# Side-chain substitutions in a minibinder for a hotdog fold thioesterase

The starting design was an 88-residue minibinder that laid its third and fourth helices against a largely helical face of a hotdog fold thioesterase from Erythrobacteraceae.

Target sequence: MGLRMLDQHMNYRDMAHGGVLSTFADVAMSWQVHASEDPPLPVSTITLAVNFLAPARLGDWLVADMRIDRLGKRVAYCSGHILRGEEVLATATASFAVIRRI

Starting binder: SEYLDEETIEELAELFIRALRRLREARDDGGSDDEVDKILAEFAEKLIEVSGINEPSADAIALLVEILADSGGSPEDEVAFFISFLSQ

Folding the sequences together gives this model.
């Protein structure tokens, strides 16, 4: 999953807002769980933790390299990286409530 | 409610496909932010009308559309995800 850094993503120092990267990580990991089944598996974010290692800048192409670490009956766990080429800009971990109808 | 009928989901999926196509065209052409904003405003207005979600900003919707543009999923699955994600 990829995202192009646009002008509206930038703060006053020409670096992407941390909230933009956090949303990207949350969506990318949530989508991985949601799309893991057919019909899709609804989820709700329980926790999200992001470490910002280096800034993203205008025009950067970011790739979310995320994985499902565990898909349980009620909770899914995900982790991964936000990359610019080979450089890790952020690390992320998350847990999701898995919404299954009984 | 979170349970939309098939006709409503299909209508949202068509609007979502149009938004993605226009966003890609605007990016490829170095395009006008005004065109992208109009497309996203139309999608946001329809989404709010049919879903009952009444709080997402245009900026939040735009970011989610841009992220989902590269998901590789079907339009219907992407719309279902979009609604679920915004309902959190």
């Amino acid at each position: 999953m990829g995202l192009r850094m646009l002008d509206q993503h930038m703060n006053y120092r020409d670096m992407a807002h941390g909230g933009v990267l956090s949303t990207f990580a949350d969506v990318a990991m949530s989508w991985q769980v949601h799309a893991s089944e057919d019909p899709p598996l609804p989820v709700s974010t329980i926790t999200l933790a992001v470490n910002f290692l280096a800034p993203a800048r205008l025009g950067d192409w970011l790739v979310a390299d995320m994985r499902i670490d565990r898909l349980g009956k009620r909770v899914a766990y995900c982790s991964g990286h936000i990359l610019r080429g080979e450089e890790v800009l952020a690390t992320a971990t998350a847990s999701f409530a898995v919404i299954r109808r009984i | 409610s979170e349970y939309l009928d098939e006709e409503t989901i299909e209508e949202l999926a068509e609007l979502f496909i149009r938004a993605l196509r226009r966003l890609r065209e605007a990016r490829d052409d170095g395009g006008s932010d005004d065109e992208v904003d109009k497309i996203l405003a139309e999608f946001a207005e329809k989404l709010i009308e049919v879903s009952g979600i009444n709080e997402p900003s245009a900026d939040a919707i735009a970011l989610l559309v841009e992220i989902l543009a590269d998901s590789g999923g079907s339009p219907e699955d992407e719309v279902a995800f979009f609604i679920s994600f915004l309902s959190q």

From helix 3, Leu63 and Ile67 covered a mostly nonpolar patch that included the target's Leu3, Val20, Phe24 and Val27, while Asp70 hydrogen-bonded to the backbone of target Gly2. The binder's Leu68, Ser71, Glu78 and Phe81 gathered around target Trp31, and its last residue, Gln88, reached target Ser44 and Thr45.

All structures and binding effects here were computed, not measured. Each variant was built on the best design so far, called the reference, and compared with it.

## L63K and F81L

Leu63 lay against the target's Leu3, His9, Val20 and Thr23, and Phe81 against its Val27, Ser30, Trp31 and His34. Following these substitutions, binding was predicted to weaken. No reliable pose emerged. A charge near nonpolar surface and the loss of a broad ring were both plausible costs.

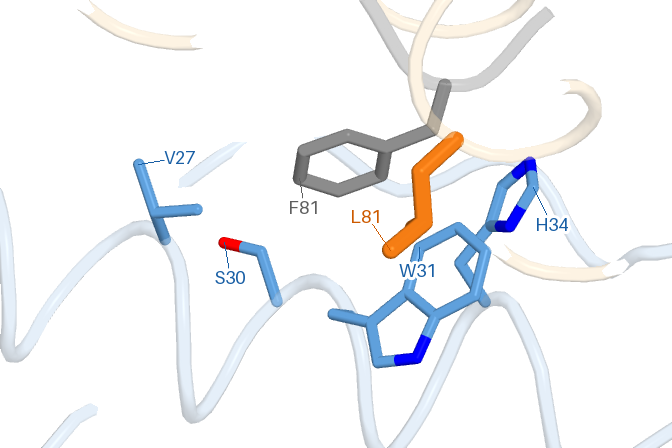
F81L overlaid on the earlier pose near target Val27, Ser30, Trp31 and His34, with the old side chain gray, the new one orange and target residues blue. Throughout, dashed lines are the polar contacts of just the one model drawn; some don't hold up in repeat predictions, and the text doesn't count them.

## S71W and G73F

Both positions sat in the loop after helix 3, where Ser71 touched target Trp31 and Gly73 only grazed it. The computed verdict was a severely impaired binder, with no dependable placement. Two large rings may have crowded Trp31, or the loop may have needed glycine's flexibility.

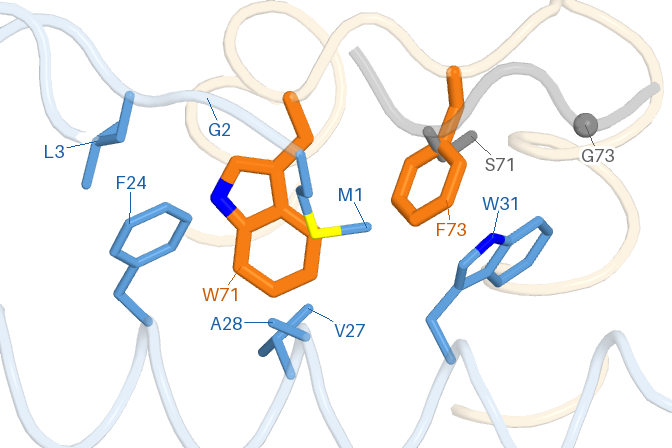
S71W and G73F overlaid on the earlier pose near target Phe24, Val27 and Trp31.

## D77A

Asp77, in helix 4, rested against target Pro40. With alanine there, predicted affinity fell. The pose became uncertain, but this lone substitution suggested that the aspartate supplied reach or polarity that a methyl group could not.

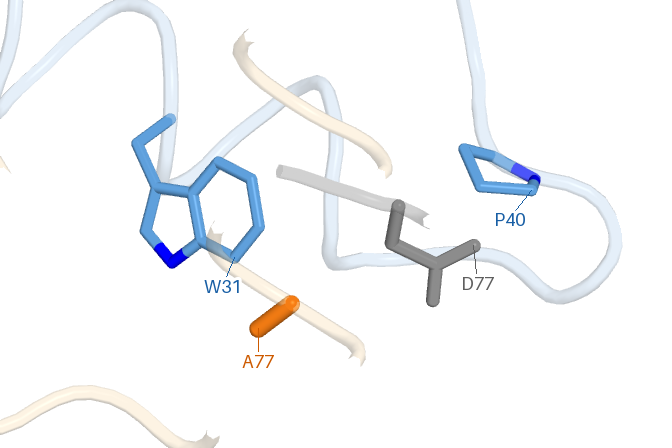
D77A overlaid on the earlier pose beside target Trp31 and Pro40.

## Y3L and A80I

Tyr3, near the binder's N-terminus, had no lasting target contact, and Ala80 in helix 4 just brushed target His34. Versus the reference, this variant was probably the weaker binder. It could not be placed with confidence, and the sparse original contacts did not explain the loss.

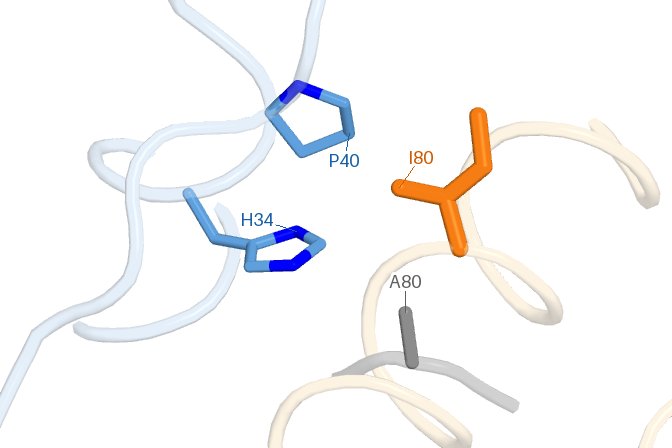
A80I overlaid on the earlier pose near target His34 and Pro40.

## I67V and D77H

Ile67 nestled among the target's Met1, Leu3, Thr23, Phe24 and Val27, while Asp77 met its Pro40. After this pair, the target was expected to be bound far less well. No clear pose resulted. Valine may have underfilled the nonpolar patch, although replacing Asp77 had already proved costly on its own.

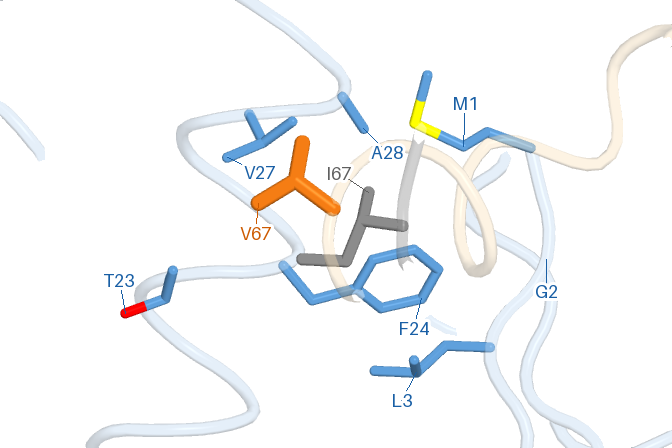
I67V overlaid on the earlier pose among target Met1, Leu3, Thr23, Phe24 and Val27.

## D70M and F81N

Asp70 held the backbone of target Gly2, and Phe81 spanned the target helix from Val27 to His34. The prediction was a greatly impaired binder, without a settled pose. Methionine could hardly replace the hydrogen bond, and asparagine offered little nonpolar surface, so either might have been responsible.

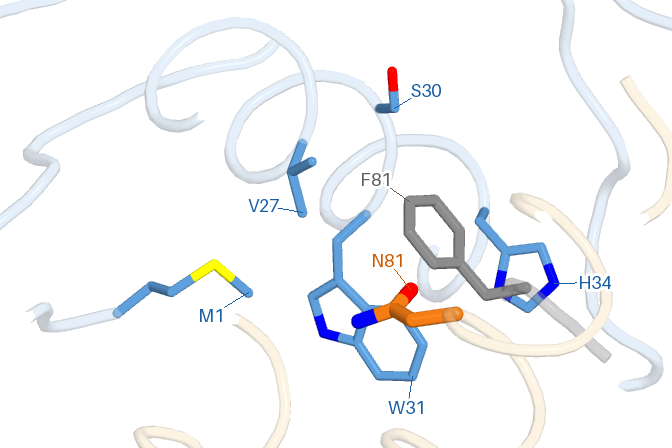
F81N overlaid on the earlier pose near target Val27, Ser30, Trp31 and His34.

## S71H

Ser71 sat in the loop against target Trp31. With histidine in its place, modelled affinity diminished. The placement was again doubtful. Together with the tryptophan variant, this suggested that the spot had little room for a ring.

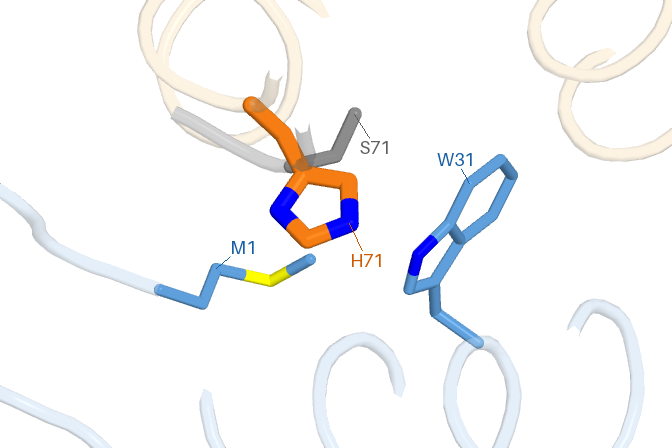
S71H beside target Met1 and Trp31.

## D37S

Asp37, in helix 2, made no persistent contact with the target. Against the reference, the serine variant was predicted to be much the stronger binder, and it became the new reference.

Ser37 hydrogen-bonded to target Gln8. The binder's Asp33 now met target Arg4 and Leu6, and its Leu64 met Val27. In exchange, Ile67 lost target Leu3 and Thr23, and Phe85 lost Asp26. Removing a negative charge near the target's Asp7 may have let helix 2 settle against the surface.

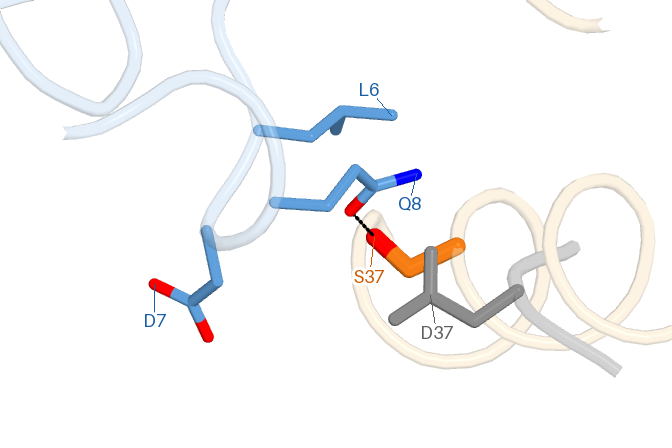
D37S near target Leu6, Asp7 and Gln8, with the old binder overlaid on the new pose.

## L64E

Leu64, in helix 3, leaned on target Val27. Following L64E, binding was predicted to be weaker. Glutamate still touched Val27, and the binder's Glu66 and Ile67 picked up target Leu6 and Leu3, respectively. The likely penalty was a carboxylate held against a nonpolar side chain.

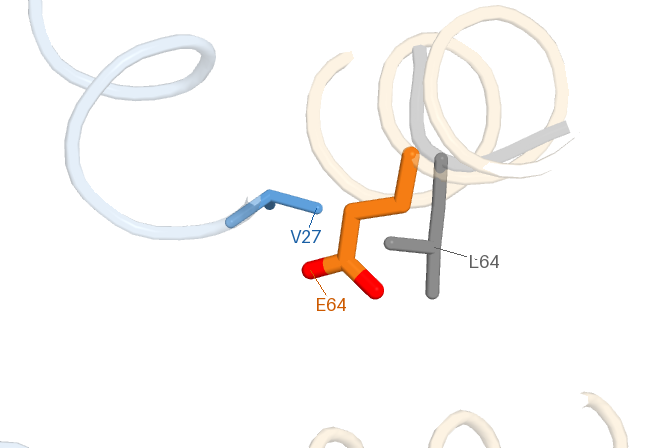
L64E beside target Val27.

## L64A and Q88K

Leu64 covered target Val27, and the terminal Gln88 lay against target Ser44. The computed verdict was a badly impaired binder. Lys88 formed a salt bridge with target Asp26 and a hydrogen bond to Thr45, but Ala64 scarcely reached Val27. The binder also lost its Asp33 contact and Glu66 hydrogen bond with target Arg4, and Asp70 left Trp61. The new ion pair apparently could not offset these losses.

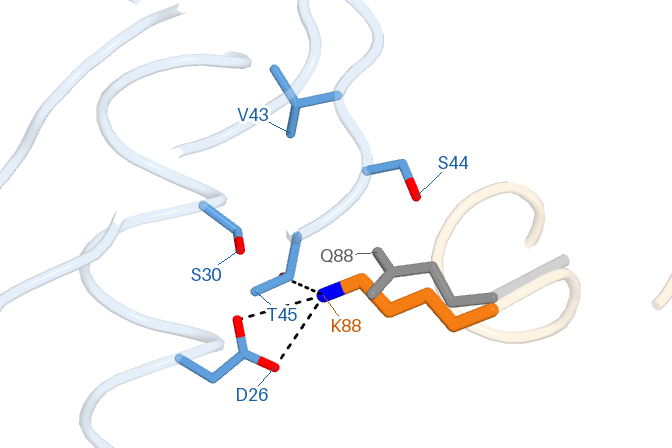
Q88K near target Asp26, Ser44 and Thr45.

## D70N and D77A

In this reference, Asp70 bonded to target Gly2 and touched Trp61. Asp77 contacted target Trp31 and Pro40, and its backbone hydrogen-bonded to His34. Predicted affinity dropped sharply. Both hydrogen bonds survived, but Asn70 traded Trp61 for contact with Gly2, and Ala77 lost Trp31 and Pro40. The damage fitted the earlier D77A result, though neutralizing position 70 may have added to it.

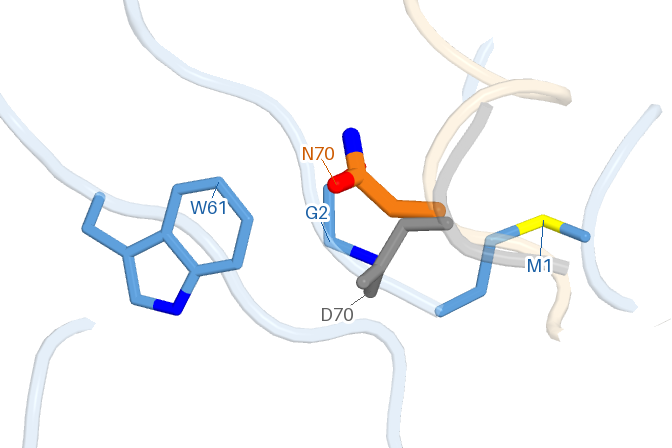
D70N near target Met1, Gly2 and Trp61.

## A60L

Ala60, in helix 3, was only just in reach of target Thr23. Versus the reference, the leucine variant was probably a far weaker binder. It yielded no trustworthy pose. A branched, nonpolar side chain may have fitted poorly against the threonine.

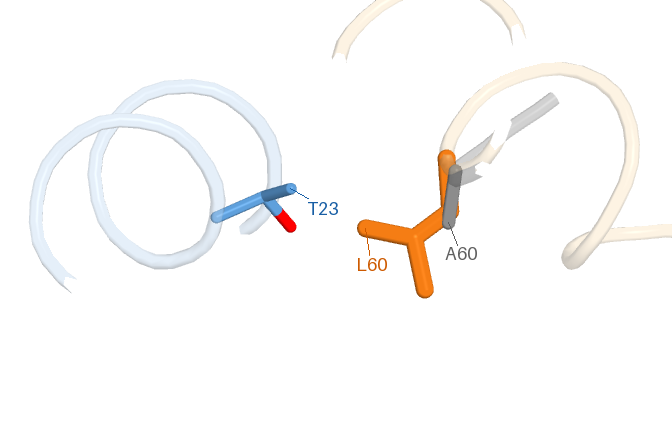
A60L overlaid on the earlier pose beside target Thr23.

## L64A and D70E

Leu64 contacted target Val27, while Asp70 engaged target Gly2 and Trp61. With both replaced, the target was expected to be bound less well. Ala64 again fell almost clear of Val27. Glu70 touched Gly2 and Trp61 but lacked the backbone hydrogen bond. The binder's Asp77 also lost its bond to target His34, while Ile67 regained Leu3. Thinner packing and lost hydrogen bonds could both have mattered.

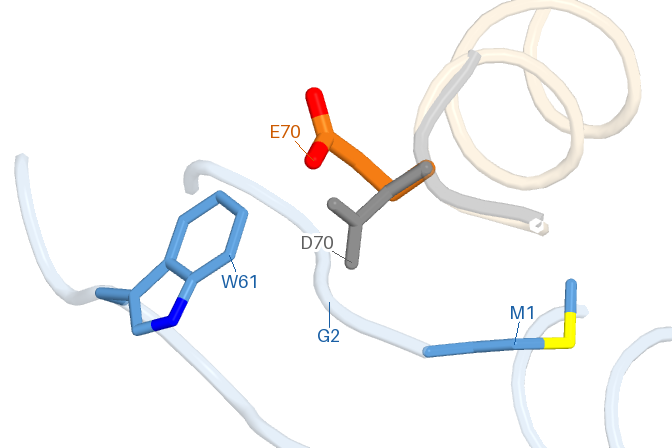
D70E near target Met1, Gly2 and Trp61.

## R27K and E66D

Arg27, in helix 1, skimmed target Arg4 and Trp61. Glu66, in helix 3, touched target Leu3 and hydrogen-bonded to the Arg4 backbone. The prediction was a heavily impaired binder.

Lys27 made no lasting contact, and Asp66 kept Leu3 but lost the hydrogen bond. The helix 2 contacts of Asp33 and Ser37 vanished too, despite gains at Ile67, Phe85 and Gln88. Aspartate was perhaps too short to reach the Arg4 backbone, though the two substitutions could not be separated.

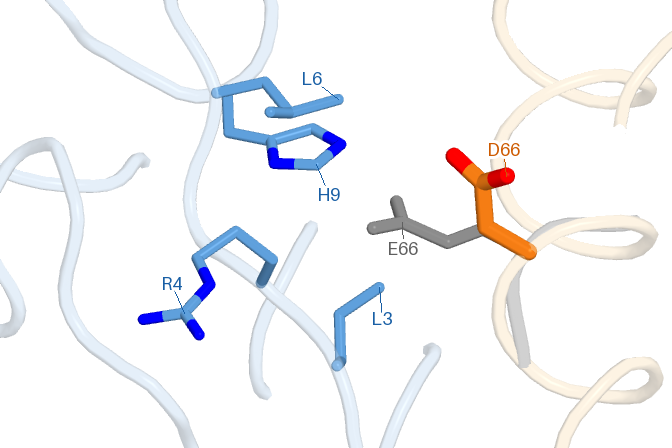
E66D near target Leu3, Arg4, Leu6 and His9.

## F81Y

Phe81 lay across the target's Val27, Ser30, Trp31 and His34. With tyrosine, modelled affinity was about unchanged, and the reference stayed. The ring kept those partners and added a hydrogen bond to Ser30, while the binder's Phe85 lost Val27. Preserved aromatic packing probably explained the tolerance, with the hydroxyl bringing no net gain.

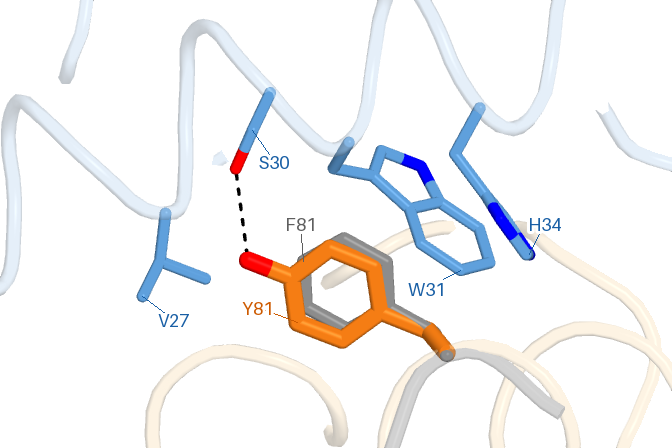
F81Y among target Val27, Ser30, Trp31 and His34.

## A60H

Ala60 had only a glancing contact with target Thr23. This variant was probably as good a binder as the reference, and it was not carried forward. His60 rested against Thr23 and hydrogen-bonded to it. Size alone therefore seemed not to explain the leucine result, and a flat, polar ring may have suited the threonine better.

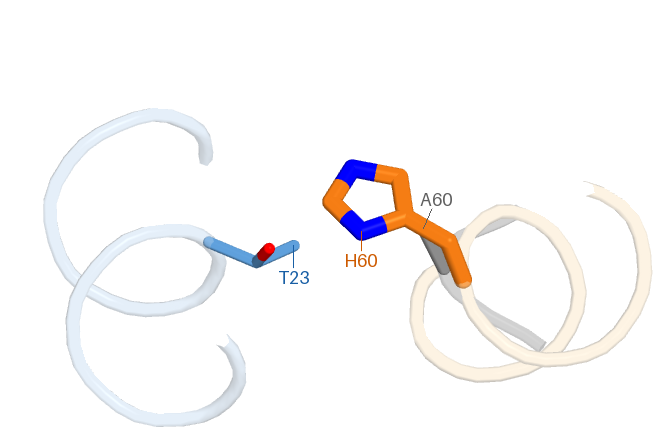
A60H beside target Thr23.

## A41R and F85R

Ala41, in helix 2, had no stable target contact, and Phe85, in helix 4, touched target Val27. Following these substitutions, binding was predicted to improve, and the variant became the reference.

Arg41 formed a salt bridge with target Asp7 and lay against Gln8. Arg85 gave up Val27 for a salt bridge with target Asp26, and the binder's Glu66 made further contact with Arg4. Long, positive side chains plausibly suited these acidic sites, but neither arginine was tested alone.

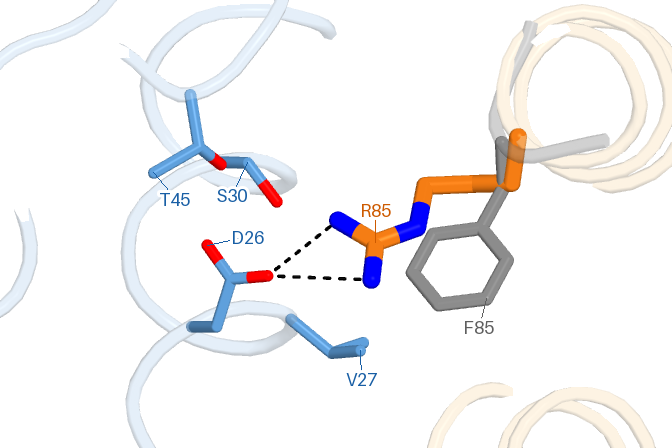
F85R near target Asp26, Val27, Ser30 and Thr45.

## E66Q and D70E

Glu66 contacted target Leu3 and Arg4, bonding to the latter's backbone, while Asp70 bonded to target Gly2 and touched Trp61. The computed verdict was a roughly equivalent binder, so the reference stood.

Gln66 kept the backbone bond and added one to target His9, whereas Glu70 lost the bond to Gly2. The binder's Leu63 and Ile67 gained packing around target Leu3 and Thr23, and Arg41 slipped off Gln8. Gains and losses may have cancelled, and length seemed more important than charge at position 66.

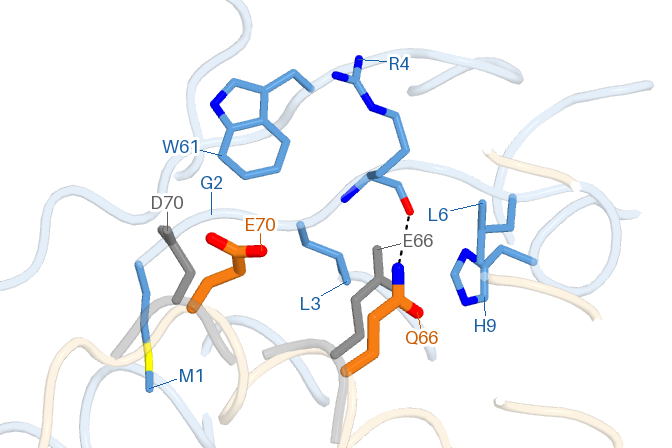
E66Q and D70E near target Gly2, Leu3, Arg4, His9 and Trp61.

## E25D and D70E

Glu25, in helix 1, had no regular target partner, while Asp70 engaged target Gly2 and Trp61. Predicted affinity fell steeply. Asp25 stayed off the target, and Glu70 again touched both partners without the hydrogen bond. That loss alone hardly explained so large a drop, since the previous variant had absorbed it. Aspartate, a poorer helix former than glutamate, may have unsettled helix 1.

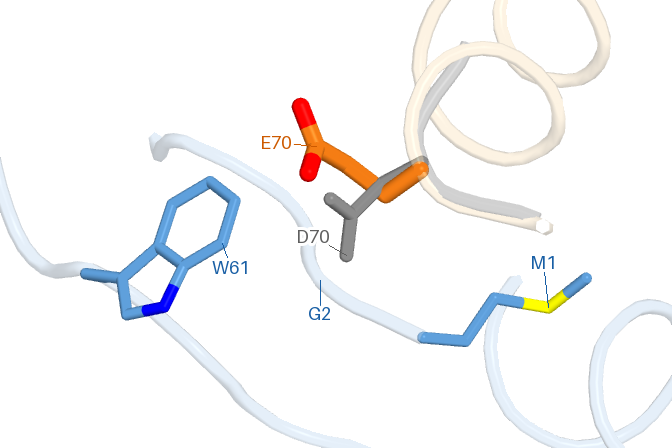
D70E beside target Met1, Gly2 and Trp61.

## The design carrying D37S, A41R and F85R

The best design overall kept these three substitutions. It was predicted to bind far better than the starting design, with a confidently modelled interface.

Final binder: SEYLDEETIEELAELFIRALRRLREARDDGGSDDEVSKILREFAEKLIEVSGINEPSADAIALLVEILADSGGSPEDEVAFFISRLSQ

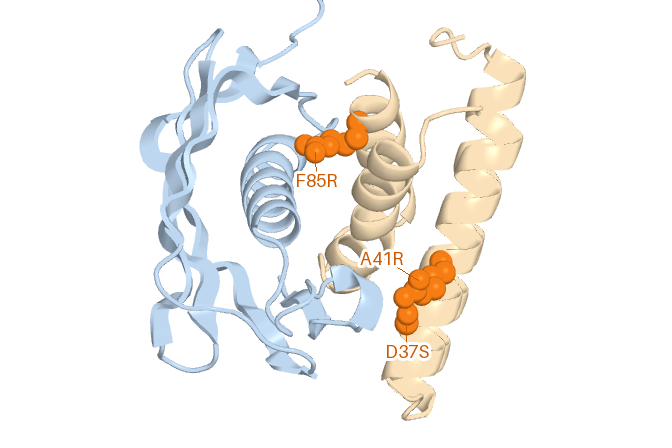
The final complex, with the target pale blue, the binder pale orange and the side chains changed by D37S, A41R and F85R as orange spheres.

## What this target wants from a binder

The predictions favored a nonpolar center, with Leu63, Leu64 and Ile67 over the target's Val20, Phe24 and Val27, and phenylalanine or tyrosine at position 81 beside target Trp31. Near that tryptophan, they also favored a small residue at 71 and aspartate at 77. Along the target's N-terminal strand, the binder did well with aspartate at 70 bonding to the Gly2 backbone, and glutamate or perhaps glutamine at 66 reaching that of Arg4.

At the rim, the clearest predicted gain came from serine replacing aspartate at 37, opposite target Gln8, which also brought the binder's Asp33 to target Arg4. Arginines at 41 and 85, facing target Asp7 and Asp26, helped as a pair.

The predictions argued against charging or shrinking the central side chains, placing a ring at 71, shortening 66 or 77, and putting leucine at 60, although several of these changes were tested only in pairs. An added hydrogen bond or salt bridge did not by itself ensure better predicted binding.